How does a small helical protein grip a surface where charged, oily and polar groups lie side by side? The site here, on an ArpU family phage packaging/lysis transcriptional regulator from Fructilactobacillus, mixes arginines and lysines with leucines and a methionine on its helices, next to a loop of small residues. The binder is a 69-residue minibinder with two helices.

Target sequence: MALIPEIDREATIKKTKNFFKKVWPRIVLQSGLTAMSLRSPEITDMPTSAPTGNANEKLMVRMLERQDDVKNVIRCINSLEAKKKEIMRASYIDNIPNWKIAQQLGYSEPRYYQLKNEALVDFADASSVYGFKLLIEKS

Starting binder sequence: EEKKEEKEELEAEIAELEEFIQLAEAQIAQLYKNGAKSPDDIKSLRQLLKYRKNLKKELEDVKKKLAEQ

Predicted complex (target, then binder):
């Protein structure tokens, strides 16, 4: 086996797009965090919280686990190079359509999609430290 | 095929949502049982009711997607 396995970029991009389409919205919902919280620059620094009171601790544990997942996804997005971070935040946190992001940032559509695909691969790589299995190897 | 894998993912998502809903319902019931009279208890109850509502809406949406398989 080679010392550095080659990444299947197309499969990685597809899996990462699917993560943001299906898994990310579910994680956000289960976390109990609001859309406003997701947009906050302090989201990764905010204290973890869940409803309490005379309540079953099991829900609190599960909600806090999902809040940690949300924070880790945002940390990975924020770790990207500035252009890629801006694209990923606009696309997946602010839910702005691709054509409008390209227009707002002043990129041609081919250049925008090139950068977004690079950002998706970089996100998949960054997220591996948190156990999201988005990098796909060839072979 | 891809449809079989998608069906299994939807079923797993439903099971997880039902778990979260069950836990939320148990916590809501506990607050009612103990008397939700303090401002903190009332705030917690309102948050839980909204949370449960949002989870139930998502569960309904996922079940609809599964039925379209």
């Amino acid at each position: 086996m080679a010392l550095i396995p080659e990444i299947d970029r197309e499969a990685t991009i597809k899996k990462t797009k699917n993560f943001f389409k299906k898994v990310w919205p579910r994680i956000v919902l289960q976390s109990g965090l609001t859309a406003m919280s997701l947009r906050s620059p302090e989201i990764t620094d905010m204290p973890t919280s869940a409803p309490t009171g005379n309540a079953n601790e099991k829900l609190m544990v599960r909600m806090l686990e999902r809040q940690d997942d949300v924070k880790n996804v945002i940390r990975c997005i924020n770790s990207l190079e500035a252009k890629k971070k801006e694209i990923m935040r606009a696309s997946y946190i602010d839910n702005i359509p691709n054509w409008k992001i390209a227009q707002q940032l002043g990129y041609s559509e081919p250049r925008y999609y090139q950068l977004k695909n690079e950002a998706l691969v970089d996100f998949a790589d960054a997220s591996s430290v948190y156990g999201f299995k988005l990098l796909i190897e060839k072979s | 095929e891809e449809k079989k894998e998608e069906k299994e993912e939807l079923e797993a998502e439903i099971a997880e949502l039902e778990e979260f809903i069950q836990l939320a319902e148990a916590q809501i019931a506990q607050l009612y049982k103990n008397g939700a009279k303090s401002p903190d208890d009332i705030k917690s109850l309102r948050q839980l009711l909204k949370y449960r509502k949002n989870l139930k809406k998502e569960l309904e949406d996922v079940k609809k997607k599964l039925a379209e398989q």

All structures and binding changes described here are computed predictions, not laboratory observations. Each round edits the running best, which at first is the starting binder.

Problem 1. Binder Q27, on the first helix, rests against target L59. How would predicted binding shift with Q to A at position 27?

Solution. It would probably strengthen, and A27 joins the running best. Alanine only grazes target N56 and L59, but the binder repositions: its L23 reaches target R62, its L31 meets target P51, and its Q30 hydrogen-bonds to the backbone of target T52. Binder E16 loses a hydrogen bond to target Q30. The smaller side chain may let the helix settle nearer the loop.

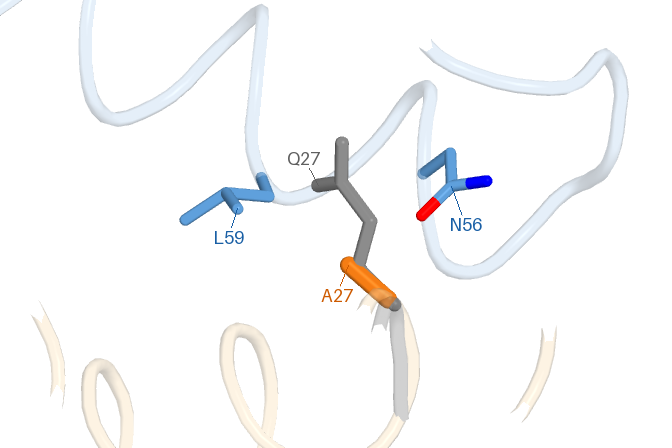
Q to A at position 27, with the old binder laid onto the new pose, the old side chain gray, the new one orange, and target N56 and L59 blue. The close-ups each come from a single predicted structure, whose polar contacts are dashed; the text goes by what most predictions agree on, which may be fewer bonds.

Problem 2. Binder E16 forms salt bridges with target R26, R62 and R66. Does E to D at position 16 make the modelled association less stable?

Solution. No, predicted stability is about the same, and E16 stays. Aspartate bridges target R62 and R66 and hydrogen-bonds to target Q30, although the R26 bridge and some loop contacts disappear. A shorter acid apparently suffices among these arginines.

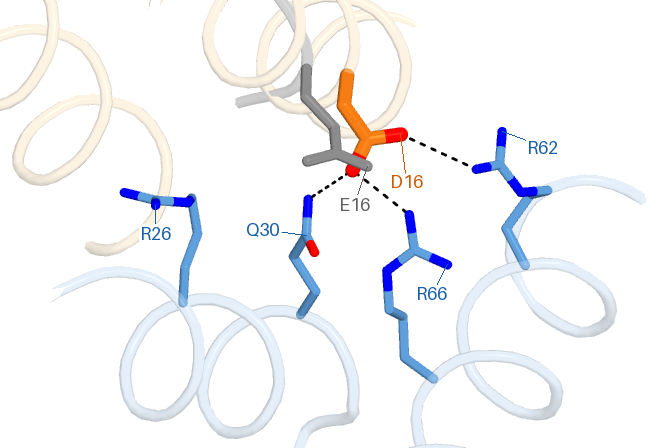
E to D at position 16, with target R26, Q30, R62 and R66.

Problem 3. Binder L23 lies against target K58, L59 and R62. With L to N at position 23, is predicted binding tightened or loosened?

Solution. Greatly loosened, by the look of the prediction, so L23 stays. The variant cannot be placed reliably on the target. Leucine probably suits the greasy patch formed by target L59 and the hydrocarbon stems of its charged neighbours, where a polar amide would be costly to bury.

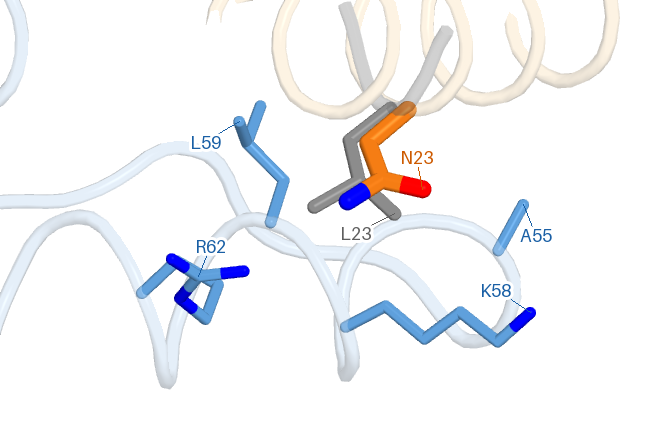
L to N at position 23, with target A55, K58, L59 and R62.

Problem 4. Binder L55, on the second helix, touches target L29. True or false: L to T at position 55 is expected to strengthen binding.

Solution. False; predicted binding gets much weaker, and the edit is dropped. No dependable complex emerges to inspect. Threonine is shorter, more polar and less suited to helices, so it may undermine either the leucine pairing or the binder's own fold.

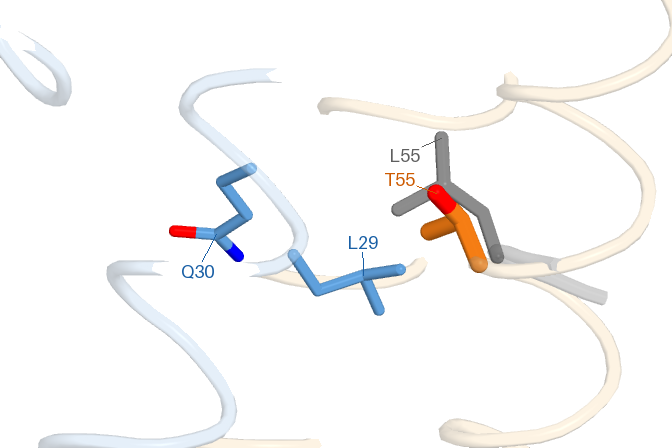
L to T at position 55, with target L29 and Q30.

Problem 5. Binder E19 makes a salt bridge with target R62. Is the variant with E to D at position 19 predicted to bind more tightly than the running best?

Solution. No; computed binding is weaker, and E19 stays. Aspartate only brushes target R62, and a regained hydrogen bond between binder E16 and target Q30 does not make up the difference. Since the charge is unchanged, this position seems to need glutamate's reach.

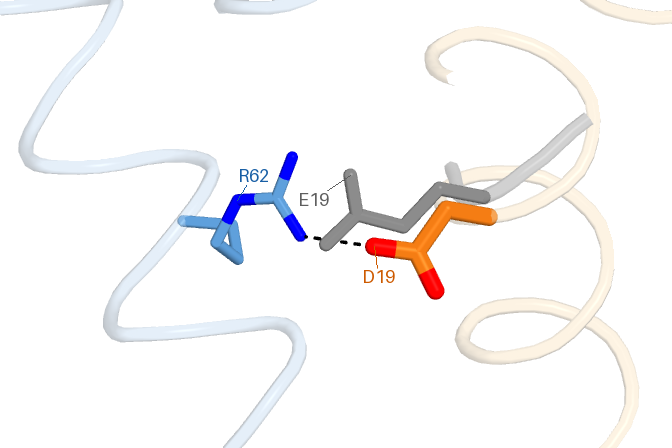
E to D at position 19, with target R62.

Problem 6. Binder E16 pairs with target R26, R62 and R66. True or false: E to Q at position 16 would cost the binder some predicted binding.

Solution. True, much of the modelled binding is lost, so E16 remains. Glutamine hydrogen-bonds to target Q30 but forms no salt bridges. The same loop contacts vanish as with the tolerated aspartate, which points to the missing negative charge as the likely cause.

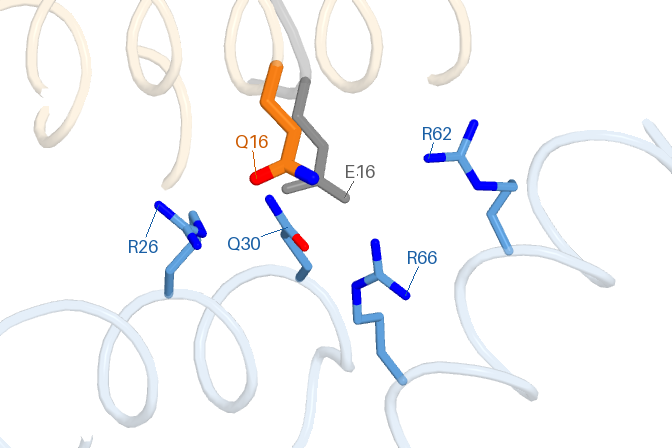
E to Q at position 16, with target R26, Q30, R62 and R66.

Problem 7. Binder F20 nestles against target Q30, R62 and R66, binder A27 grazes target N56 and L59, and binder E58 leans on target L29. How would predicted binding shift with F to H at position 20, A to N at position 27 and E to I at position 58?

Solution. It would likely weaken sharply, and none of these edits is kept. The variant has no trustworthy placement. Histidine may cover the target less well than phenylalanine, and asparagine may restore crowding at position 27, but the effects cannot be separated.

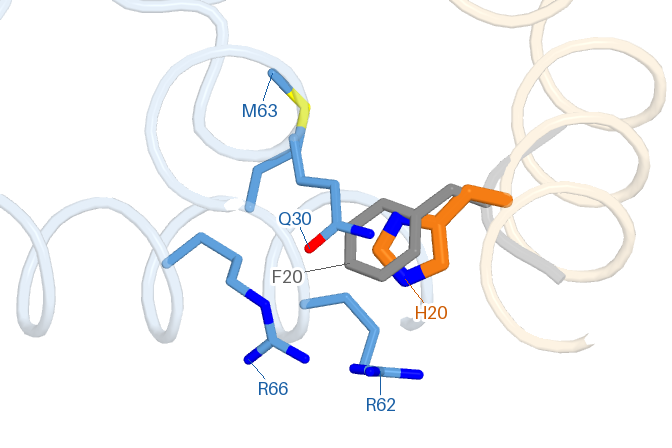
F to H at position 20, with the variant laid onto the earlier pose beside target Q30, R62, M63 and R66.

Problem 8. Binder Q30 touches target P51 and G53 and hydrogen-bonds to the backbone of target T52. Does Q to S at position 30 make the modelled association less stable?

Solution. No, computed stability is about the same, and the running best stands. Serine barely reaches target T52, while binder E16 gains a hydrogen bond to target Q30. The binder glutamine's loop contacts appear to be worth little overall.

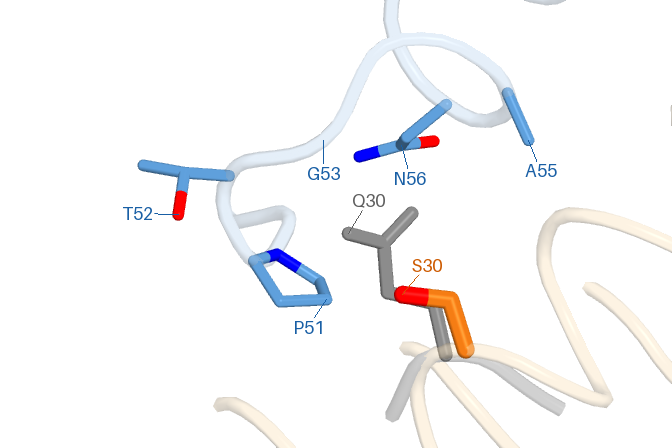
Q to S at position 30, with target P51, T52, G53, A55 and N56.

Problem 9. Binder E16 bridges target R26, R62 and R66, binder E19 bridges target R62, and binder D41 hydrogen-bonds to target S49. With E to K at position 16, E to S at position 19 and D to A at position 41, is predicted binding tightened or loosened?

Solution. Severely loosened, according to the prediction, and the edits are discarded. No reliable arrangement is found. Removing acids and setting a lysine among arginines plausibly turns attraction into repulsion, in keeping with rounds 5 and 6, though no single edit can be blamed.

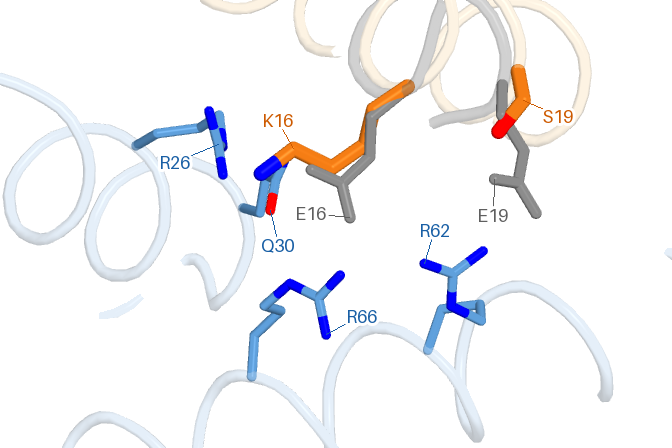
E to K at position 16 and E to S at position 19, with the variant laid onto the earlier pose beside target R26, Q30, R62 and R66.

Problem 10. Binder A26 lightly touches target A55. True or false: A to F at position 26 is expected to strengthen binding.

Solution. False; predicted binding gets far weaker, and A26 stays. The complex is too uncertain to show new contacts. One possibility is that a bulky, rigid ring cannot fit so near the start of the target helix.

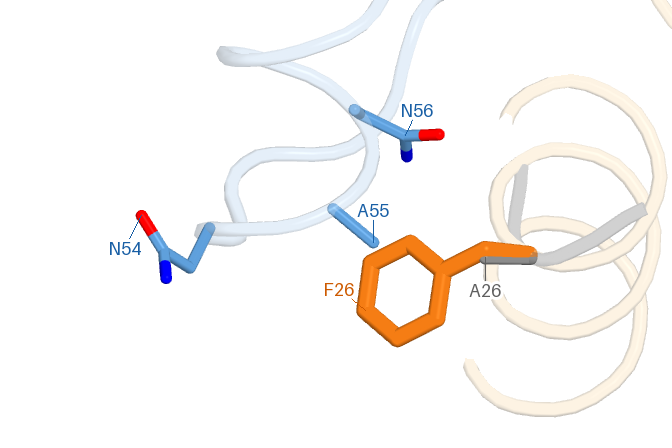
A to F at position 26, with the variant laid onto the earlier pose beside target N54, A55 and N56.

Problem 11. Binder E13 lies along target R26 in a salt bridge, binder Q30 contacts target P51, T52 and G53, and binder K65 has no lasting partner. Is the variant with E to Q at position 13, Q to E at position 30 and K to E at position 65 predicted to bind more tightly than the running best?

Solution. Yes, it is predicted to bind more tightly, and all three edits carry forward. Binder E30 hydrogen-bonds to the backbone of target N54, A55 and N56 and to the N56 side chain. Binder E65 bridges target K22, while binder Q13 still touches target R26 without a salt bridge. Exposed backbone amides at the start of a helix welcome a carboxylate, so E30 may help, but so may the new charge pair; neither is tested alone.

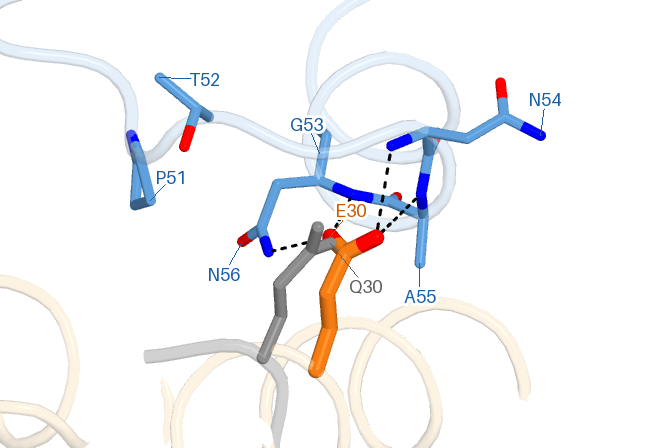
Q to E at position 30, with target P51 through N56.

Problem 12. Binder L31 rests on target P51, and binder L48 skims target N56 and L59. Binder Y51 contacts target Q30, G32, L59 and M63 and hydrogen-bonds to the backbone of that Q30. True or false: L to I at position 31, L to G at position 48 and Y to F at position 51 would together cost some predicted binding.

Solution. True, the computed loss is large, and the running best is unchanged. Binder I31 still meets target P51, but G48 makes no steady contact, and F51 touches only target Q30 and M63, without the hydrogen bond. The missing hydroxyl, a helix loosened by glycine, or both could be responsible.

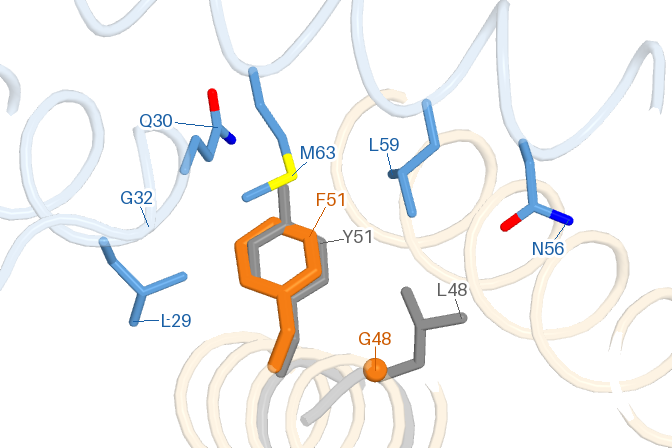
Y to F at position 51 and L to G at position 48, with target L29, Q30, G32, N56, L59 and M63.

Problem 13. Binder V62 has no persistent contact with the target. How would predicted binding shift with V to I at position 62?

Solution. It would probably not shift, so V62 stays. Isoleucine also finds no steady partner, and its extra carbon presumably changes little at the interface.

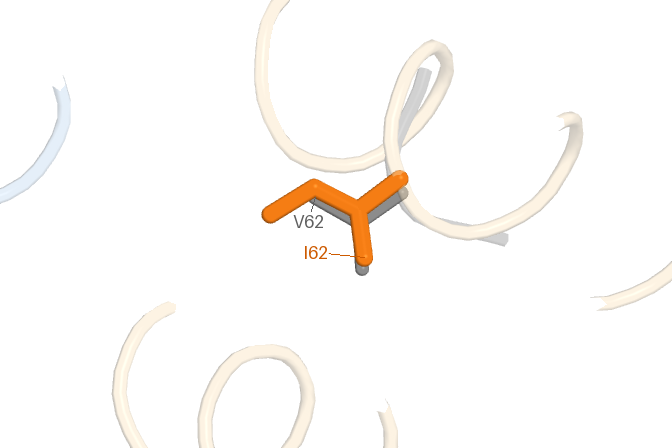
V to I at position 62, with no target residue near enough to be drawn.

Problem 14. Binder L17 sits against target R26. Does L to F at position 17 make the modelled association less stable?

Solution. No, the predicted association becomes more stable, and F17 enters the running best. The ring spans target R26, L29 and Q30. Nearby, target R26 trades its salt bridge with binder E16 for one with binder E58, and binder Q13 hydrogen-bonds to the backbone of target K22. The broader side chain likely fills this patch more completely.

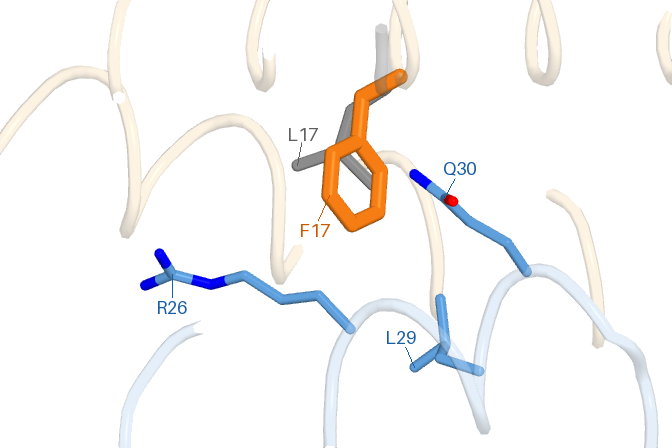
L to F at position 17, with target R26, L29 and Q30.

Problem 15. Binder E18 and K33 have no steady target partners, while binder V62 now touches target R26. With E to K at position 18, K to A at position 33 and V to I at position 62, is predicted binding tightened or loosened?

Solution. Seemingly neither, in the model, and the edits are not kept. Binder K18 and A33 remain out of steady contact, and I62 meets target R26 as valine does. These charge changes probably matter little because they lie outside the interface.

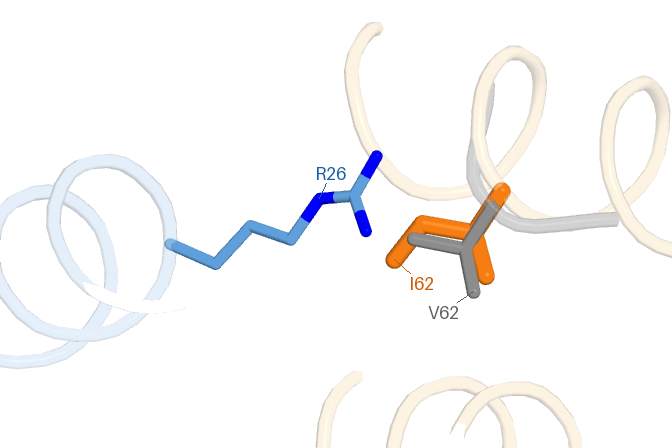
V to I at position 62, with target R26.

Problem 16. Binder A26 grazes target A55, binder A27 touches target N56 and hydrogen-bonds to it through its own backbone, and binder S44 brushes target S49. True or false: A to Q at position 26, A to T at position 27 and S to E at position 44 are together expected to strengthen binding.

Solution. False; predicted binding is essentially unchanged, and the running best stands. Binder Q26 rests on target A55, binder T27 hydrogen-bonds to the backbone of target N56, and binder E44 makes only glancing contacts. Binder E30 loses its hold on target A55, so gains and losses may cancel.

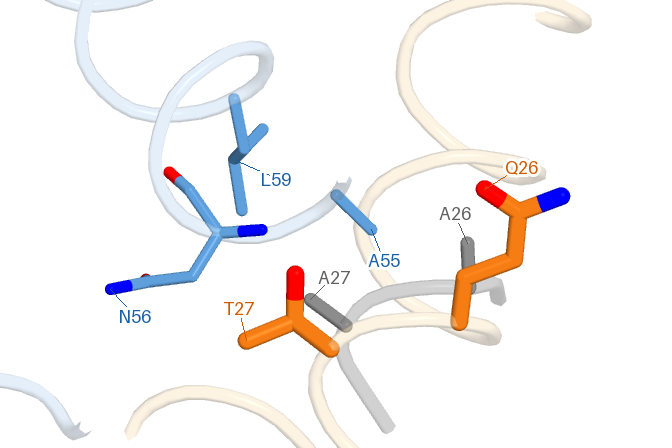
A to T at position 27 and A to Q at position 26, with target A55, N56 and L59.

The overall best is the design from round 14, predicted to bind far better than the start. It carries E to Q at position 13, L to F at position 17, Q to A at position 27, Q to E at position 30 and K to E at position 65.

Final binder sequence: EEKKEEKEELEAQIAEFEEFIQLAEAAIAELYKNGAKSPDDIKSLRQLLKYRKNLKKELEDVKKELAEQ

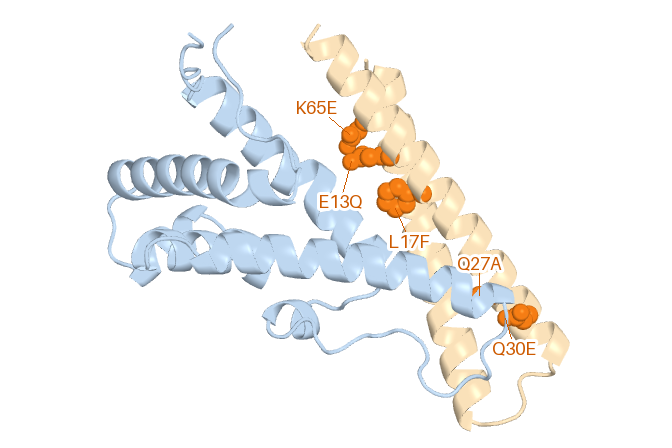
The whole final complex, with the target pale blue, the binder pale orange and the side chains that differ from the start as orange spheres.

The predictions favor a binder with a hydrophobic centre flanked by well-placed acids. In the centre, they favor an aromatic ring at position 17 over target R26, L29 and Q30, leucine at 23 against target L59 and R62, and leucine at 55 against target L29. Binder F20 and Y51 also contact the target broadly, though each is edited only in company. Position 27 does better with alanine than glutamine, and threonine is tolerated in one combination.

Facing the target's arginines, the predictions favor either acid at position 16 and the longer glutamate at 19. Glutamates at 30, by the backbone of target N54 to N56, and at 65, by target K22 and R26, are favored as a set with binder Q13. They argue against removing the negative charge at 16, putting small polar residues at 23 or 55, placing phenylalanine at 26, and the combined edit that brings glycine to 48 and strips the hydroxyl from 51.